Designing an antibody against limonene-1,2-epoxide hydrolase

This site on an actinomycete limonene-1,2-epoxide hydrolase mixes greasy and charged side chains along one helix, flanked by loops and a strand. A binder has to cover the hydrophobic surface while compensating the polar groups it takes away from water.

Target sequence: MSIDNERVVRDFLGAMGPTPADIGAAVDRFLTEDCVWENPGSPVCRGREQIMALMPPAFAQLVVRFRSVAVTGDTVLVERVEDMLRTDGTPIAANLKVAAAFELRDGRISAWRDYFDITRLISESEDTAG

Starting antibody Fv: VH: QVQLQESGPGLVKPSETLSLTCTVSGFTGPVRVDHWVRQAPGKGLEWLGVITHVGLTAYNTPFTSRLTISVDTSKNQFSLKLSSVTAADTAVYYCARVEKRALAHWGQGTLVTVSS VL: EIVLTQSPDFQSVTPKEKVTITCRASQSVGSYLHWYQQKPDQSPKLLIKHATTLQSGIPSRFSGSGSGTDFTLTINSLEAEDAATYYCQQSKGFPRTFGQGTKLEIK

Backbone model:
């Protein structure tokens, strides 16, 4: 079976919303049970349960604009700009530039590593806090 | 109004882990950002780190290997763990909440003494 | 790291006099500079945010000025209860940093 790993990653990111339940469904559908998720400034998550526990309860939708996507073997490299939105459409994060590596096994994501400037995001949150 | 209160053991043995919790009551706006700041006896204020309500953190450089800040939004709490403590970690520890980048609300502070 | 240097370290002042305290940043912080008052055995209290904006509930005798690297906290007519240590703090860069503090006491 020929598996298009780029399509899997694009479909995963596109399936993240518009409700928190859709986030959970995307994680269940596209990630392996033992998937490892790494984010700047956060603990490494191992498995779907830990991944869902790190997601904020209010996180409802990921809106992605792909800039570059490259595939090498079972790895998909992504350069994207994204918005993370609450149910009411307000941003948790806006216009966040993210570089990522996704590793795939049997058509599912087994590793997900994000790289972004977390300090910019924290400062932007402080601008709107209160 | 927003009120913050630090809690945890006041005495910690060297090499062990200092653990504190800040409980927040009152205003519960959608975007929350909270800091830990400490003050050694007779000294100035030292910034330790920050956490957002979604768990994003940043730490002061000397503490990156020893400090963990975490948040439990269901309990309106955030916490601090500082591992491998020495006498130099003896201080009053404050939690504080941000309004528009400024530390607008502070807890009363809790003294933690590191002693054998 | 952005270093904030306050001046003076210590000042003994007479009630009703004007007091100025300066804070100099090692690089520009724009307007992301805040002032706190800490009385003995108390938590810090926010006085001035974003260099010039008086926090709600703070007496109007307190004012702030400056931008970029040079900032001033002014107390126009000192009251006895203003005896405290004053700190500047920047929120432009990480790590966040405080000045070393300026202690005011009453003659």
């Amino acid at each position: 079976m020929s598996i298009d790993n780029e399509r899997v990653v694009r479909d995963f990111l596109g399936a993240m919303g518009p409700t928190p339940a859709d986030i959970g469904a995307a994680v269940d559908r596209f990630l392996t049970e033992d998937c490892v998720w790494e984010n700047p400034g956060s603990p490494v998550c191992r498995g779907r349960e830990q991944i869902m526990a790190l997601m904020p309860p209010a996180f409802a939708q990921l809106v992605v604009r792909f800039r570059s996507v490259a595939v090498t073997g079972d790895t998909v490299l992504v350069e994207r700009v994204e918005d993370m939105l609450r149910t009411d459409g307000t941003p948790i994060a806006a216009n966040l530039k993210v570089a990522a590596a996704f590793e795939l096994r049997d058509g599912r994501i087994s590793a997900w590593r994000d790289y972004f400037d977390i300090t910019r995001l924290i400062s932007e949150s402080e601008d709107t806090a209160g | 109004q927003v009120q913050l209160q630090e809690s945890g053991p006041g005495l910690v043995k060297p090499s062990e882990t200092l653990s504190l919790t800040c409980t927040v009551s009152g205003f519960t706006g959608p975007v929350r950002v909270d800091h830990w700041v400490r003050q050694a006896p007779g000294k100035g204020l030292e910034w330790l780190g920050v956490i957002t309500h979604v768990g994003l953190t940043a730490y002061n450089t000397p503490f990156t290997s020893r400090l963990t800040i975490s948040v439990d939004t269901s309990k309106n709490q955030f916490s601090l763990k500082l591992s491998s403590v020495t006498a130099a970690d003896t201080a009053v520890y404050y939690c504080a909440r941000v309004e528009k980048r400024a530390l607008a609300h502070w807890g009363q502070g809790t003294l933690v003494t590191v002693s054998s | 790291e952005i270093v904030l240097t306050q001046s003076p370290d210590f000042q003994s002042v007479t009630p009703k006099e004007k007091v100025t305290i300066t804070c100099r940043a090692s690089q520009s912080v724009g307007s992301y500079l805040h002032w706190y008052q800490q009385k003995p055995d108390q938590s810090p209290k926010l006085l001035i945010k974003h260099a010039t904006t008086l926090q709600s509930g703070i007496p109007s005798r307190f004012s702030g000025s400056g931008s970029g690297t040079d900032f001033t906290l002014t107390i126009n007519s000192l009251e006895a209860e203003d005896a405290a240590t004053y700190y500047c703090q920047q929120s432009k860069g990480f790590p966040r940093t405080f000045g070393q503090g300026t202690k005011l006491e009453i003659k």

HC and LC mark the antibody's heavy and light chains, each numbered sequentially. All structures and outcomes here are a model's predictions, not measurements. Each variant is built on and compared with the template, the best design so far.

1. Problem: What happens on changing HC Pro30 to Tyr, HC Thr52 to Gln and LC Phe94 to Asn? Solution: The combination is predicted to be harmful. In the template, HC Thr52 and LC Phe94 rest on target Ile122, the latter also on Thr119, while HC Pro30 has no stable partner. The variant cannot be placed reliably, so no single change can be blamed.

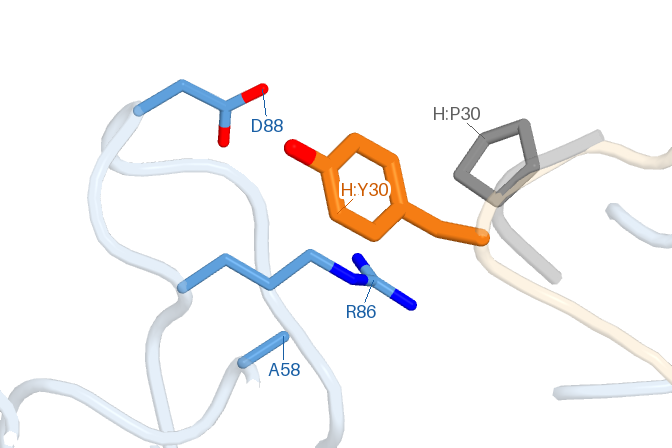
HC Pro30 to Tyr, overlaid on the template's pose near target Ala58, Arg86 and Asp88, with the old side chain gray, the new orange and the target blue. Each close-up shows one of several predicted models, with close polar atoms joined by dashes; the text follows the consensus of the predictions, so the two can differ.

2. Problem: How does HC Val33 to Ile fare? Solution: It is predicted to be harmless, and the template stays. Isoleucine keeps the contacts with target Ser125 and Glu126 and reaches Ala129, but HC Lys100 loses its backbone hydrogen bond to Glu126.

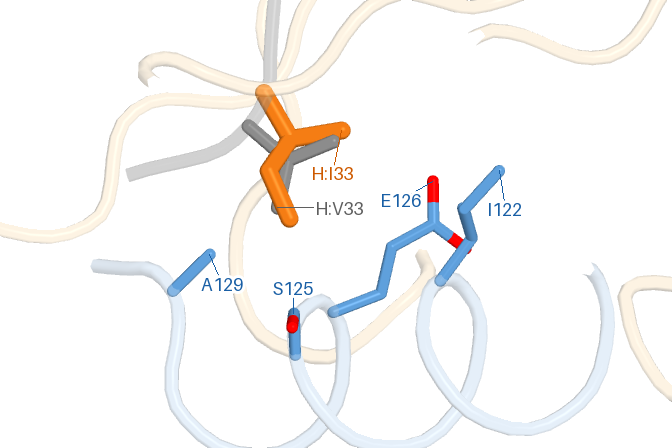
HC Val33 to Ile beside target Ile122, Ser125, Glu126 and Ala129.

3. Problem: What does HC His53 to Asp do? Solution: This change is predicted to be very helpful and enters the template. Histidine only grazes target Arg86, whereas aspartate forms a salt bridge with it. Giving that positive charge a negative partner probably explains the gain.

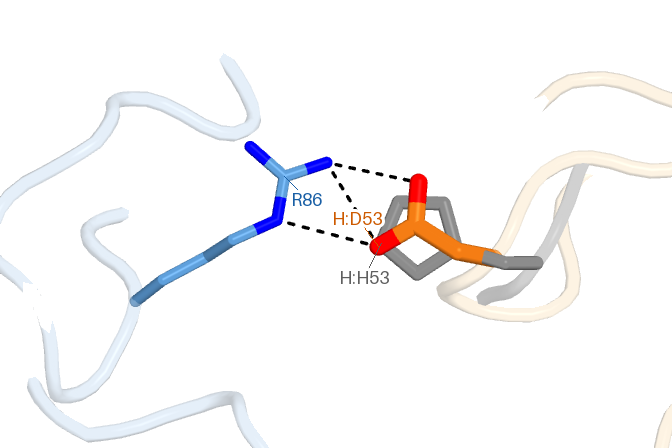
HC His53 to Asp beside target Arg86.

4. Problem: What follows from HC Val33 to Ile, HC Ala58 to Val and LC Gly30 to Ser? Solution: Together they are predicted to be helpful, and all are kept. HC Ala58 hardly reaches target Ile122, but the larger valine lies against both Ile118 and Ile122. HC Ile33 retains valine's contacts, and LC Ser30 has no lasting ones. Better hydrophobic coverage by HC Val58 is a plausible but unisolated cause. Meanwhile, HC Val31 lets go of target Ser125, and HC Leu56 of Ile122.

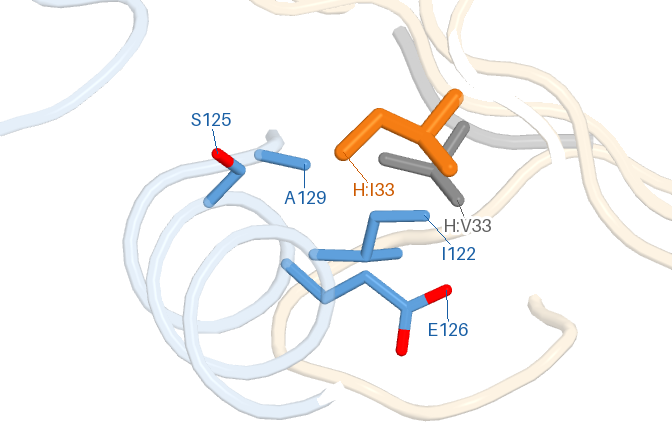
HC Val33 to Ile with target Ile122, Ser125, Glu126 and Ala129.

5. Problem: What about HC Leu56 to Ile, HC Arg101 to Gly and LC Ser91 to Trp? Solution: Predicted to be very harmful, this variant is dropped. HC Gly101 keeps a backbone hydrogen bond to target Glu126 but gives up arginine's salt bridge to Asp127 and its packing along the helix. HC Ile56 adds target Ile122 and LC Trp91 meets Glu126, while HC Val58 loses Ile118. Removing the arginine may be costly, though its effect is not separated from the others.

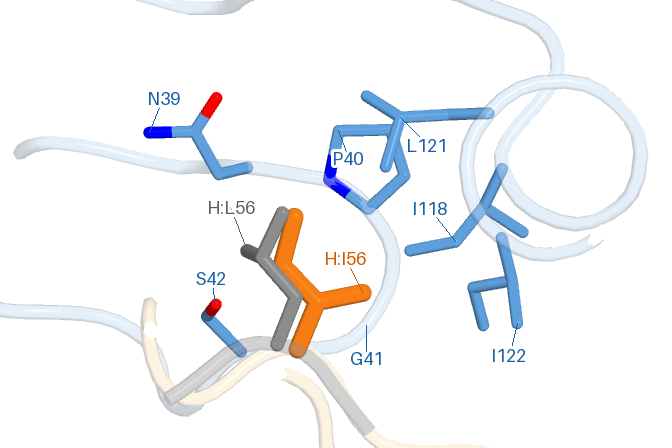
HC Leu56 to Ile near target Gly41, Ile118, Leu121 and Ile122.

6. Problem: How do HC Thr57 to Leu, HC Lys100 to Arg and LC Gln55 to Glu perform? Solution: The set is predicted to be harmful. HC Thr57 hydrogen-bonds to the backbone of target Gly41, whereas leucine merely touches that residue, and neighboring HC Val58 slips off Ile118. HC Arg100 preserves lysine's hydrogen bonds, and LC Glu55 has no steady partner, so suspicion falls on losing the threonine.

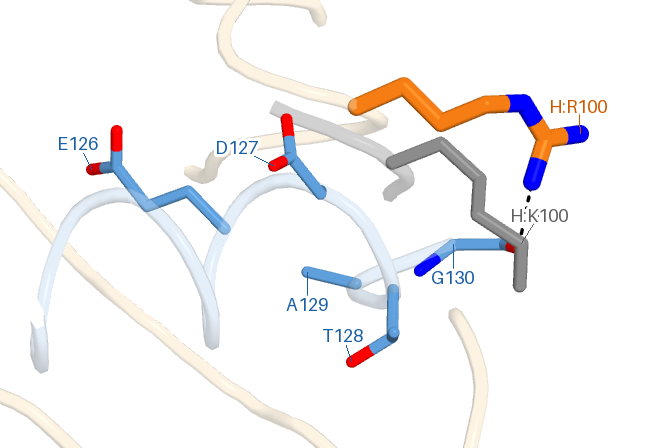
HC Lys100 to Arg beside target Glu126 through Gly130.

7. Problem: What results from HC Asp53 to Gln, HC Val98 to Lys and LC Arg96 to Asn? Solution: These changes are predicted to be severely harmful. They remove the salt-bridge partners of target Arg86 and Glu126 and put a long, charged side chain where HC Val98 lay against Glu126. No dependable arrangement emerges, so the cost of each is unknown.

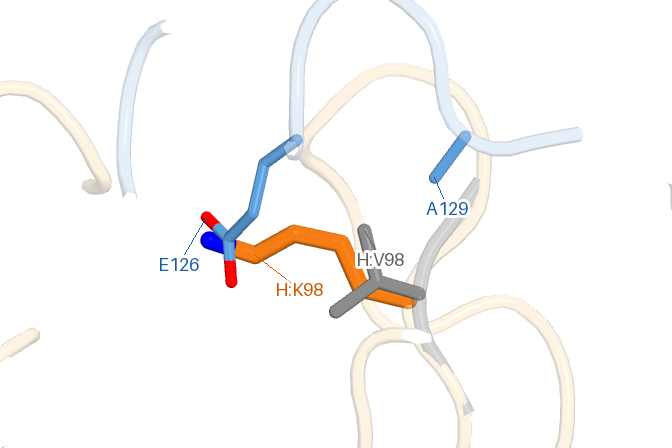
HC Val98 to Lys, overlaid on the template's pose near target Glu126 and Ala129.

8. Problem: What is the effect of HC Pro30 to Ala? Solution: Alanine is predicted to be harmless but is not adopted. In this template proline leans on target Thr90, while alanine just brushes Arg86, suggesting that the proline's contact matters little.

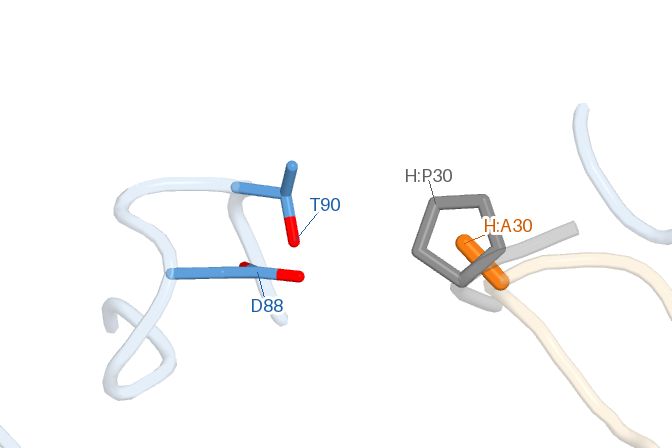
HC Pro30 to Ala near target Asp88 and Thr90.

9. Problem: How does HC Val31 to Glu compare? Solution: It is predicted to be harmless, leaving the template as it is. Glutamate keeps the contact with target Ala129 and forms a salt bridge to Arg86, while HC Leu56 loses Leu121. Arg86 already pairs with HC Asp53, so another acid may add little.

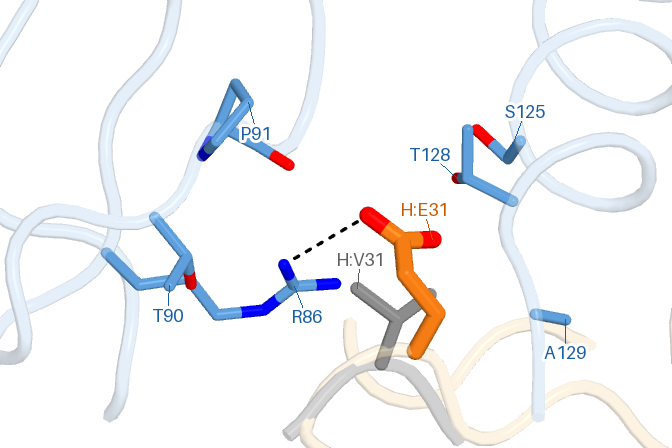
HC Val31 to Glu near target Arg86, Ser125 and Ala129.

10. Problem: What comes of HC Pro30 to Val? Solution: The swap is predicted to be harmless, and proline stays. Valine trades packing on target Thr90 for glancing contacts with Arg86, Asp88 and Thr90, consistent with a tolerant edge position.

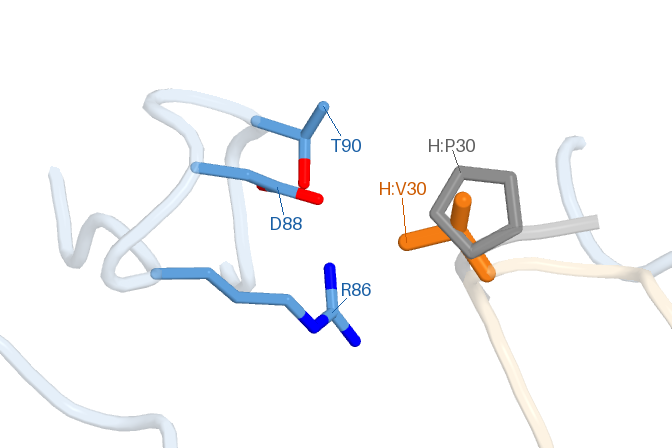
HC Pro30 to Val near target Arg86, Asp88 and Thr90.

11. Problem: What does LC Phe94 to Pro do? Solution: This variant is predicted to be harmless, without replacing the template. Proline holds target Thr119 but not Ile122. The hydrogen bond to target Ser123 passes from LC Arg96 to the backbone of LC Lys92, one of several shifts that may balance out.

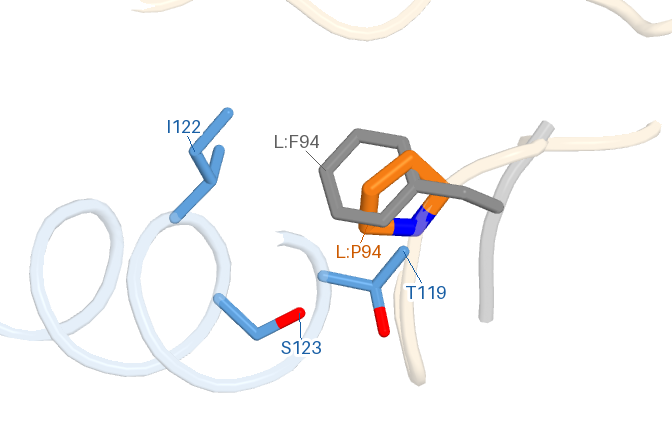
LC Phe94 to Pro beside target Thr119, Ile122 and Ser123.

12. Problem: How does HC Arg32 to Tyr fare? Solution: Tyrosine is predicted to be helpful and joins the template. Neither residue touches the target consistently, so the contacts do not explain the gain.

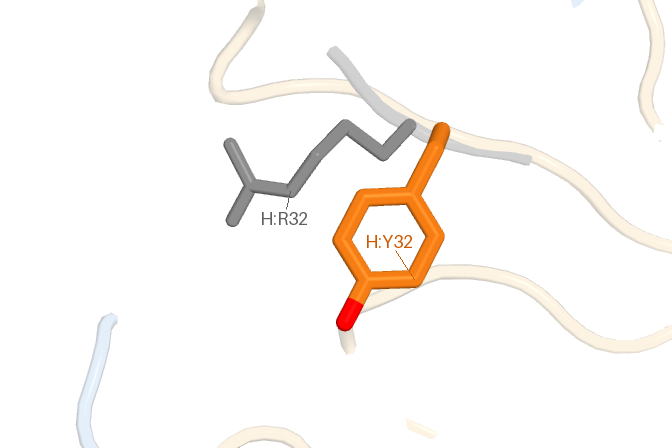
HC Arg32 to Tyr, with no target residue close enough to draw.

13. Problem: What happens with HC Leu56 to Ile alone? Solution: The change is predicted to be harmful. Both isomers cover target Ile118 and Leu121, but isoleucine exchanges Gly41 for Ile122, and HC Val31 loses Ala129. Branching nearer the backbone may fit less well between loop and helix.

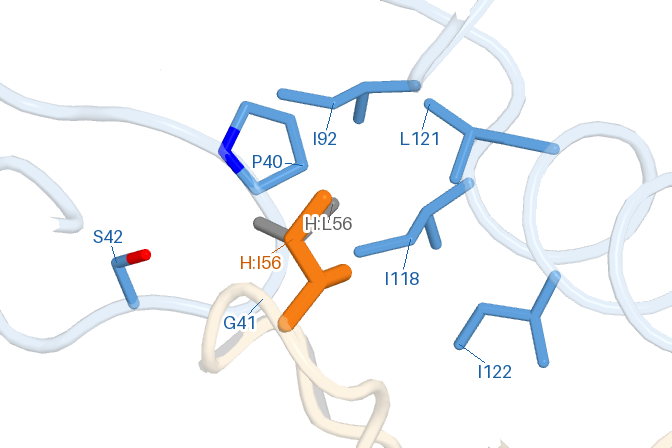
HC Leu56 to Ile among target Gly41, Ile92, Ile118, Leu121 and Ile122.

14. Problem: What about HC Thr52 to Gly, HC Leu56 to Asp and LC Phe94 to Tyr? Solution: The trio is predicted to be very harmful. Glycine abandons target Ile122, and aspartate sets a charge against hydrophobic Ile118, Leu121 and Ile122. HC Thr57 also loses its hydrogen bonds to target Gly41. These costs probably outweigh tyrosine's new hydrogen bond to target Glu126, though no change is isolated.

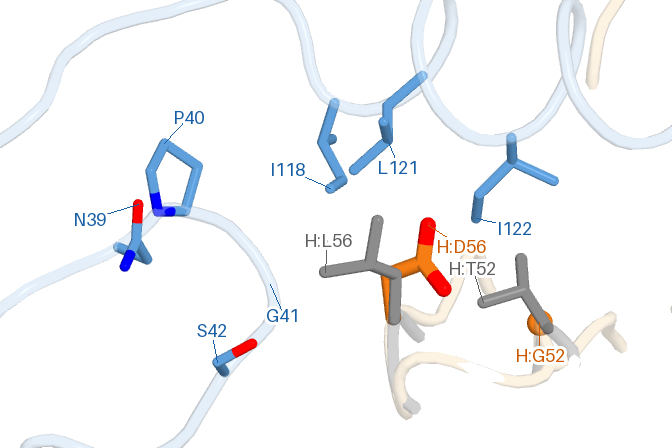
HC Leu56 to Asp and HC Thr52 to Gly near target Gly41, Ile118, Leu121 and Ile122.

The best design is variant 12, predicted to be far better than the start, with a confidently modelled interface. It carries HC Tyr32, Ile33, Asp53 and Val58, plus LC Ser30.

Final sequence: VH: QVQLQESGPGLVKPSETLSLTCTVSGFTGPVYIDHWVRQAPGKGLEWLGVITDVGLTVYNTPFTSRLTISVDTSKNQFSLKLSSVTAADTAVYYCARVEKRALAHWGQGTLVTVSS VL: EIVLTQSPDFQSVTPKEKVTITCRASQSVSSYLHWYQQKPDQSPKLLIKHATTLQSGIPSRFSGSGSGTDFTLTINSLEAEDAATYYCQQSKGFPRTFGQGTKLEIK

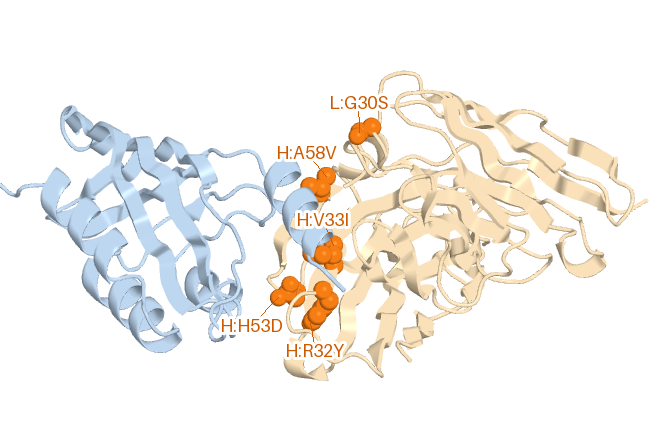
The final complex, with the target pale blue, the binder pale orange and side chains that differ from the start as orange spheres.

The predictions favor an acid at HC 53 facing target Arg86, and hydrophobic cover for target Ile118, Leu121 and Ile122 from HC Leu56 and probably HC Val58. Tyrosine is preferred to arginine at HC 32, for unclear reasons. Evidence from combined changes supports keeping HC Thr52 on target Ile122, HC Thr57 bonded to Gly41, and HC Arg101 and LC Arg96 paired with Asp127 and Glu126, respectively. HC 30, 31 and 33 and LC 94 tolerate the single changes tried. The predictions discourage isoleucine at HC 56 and, less directly, placing a charge there or removing the salt bridges.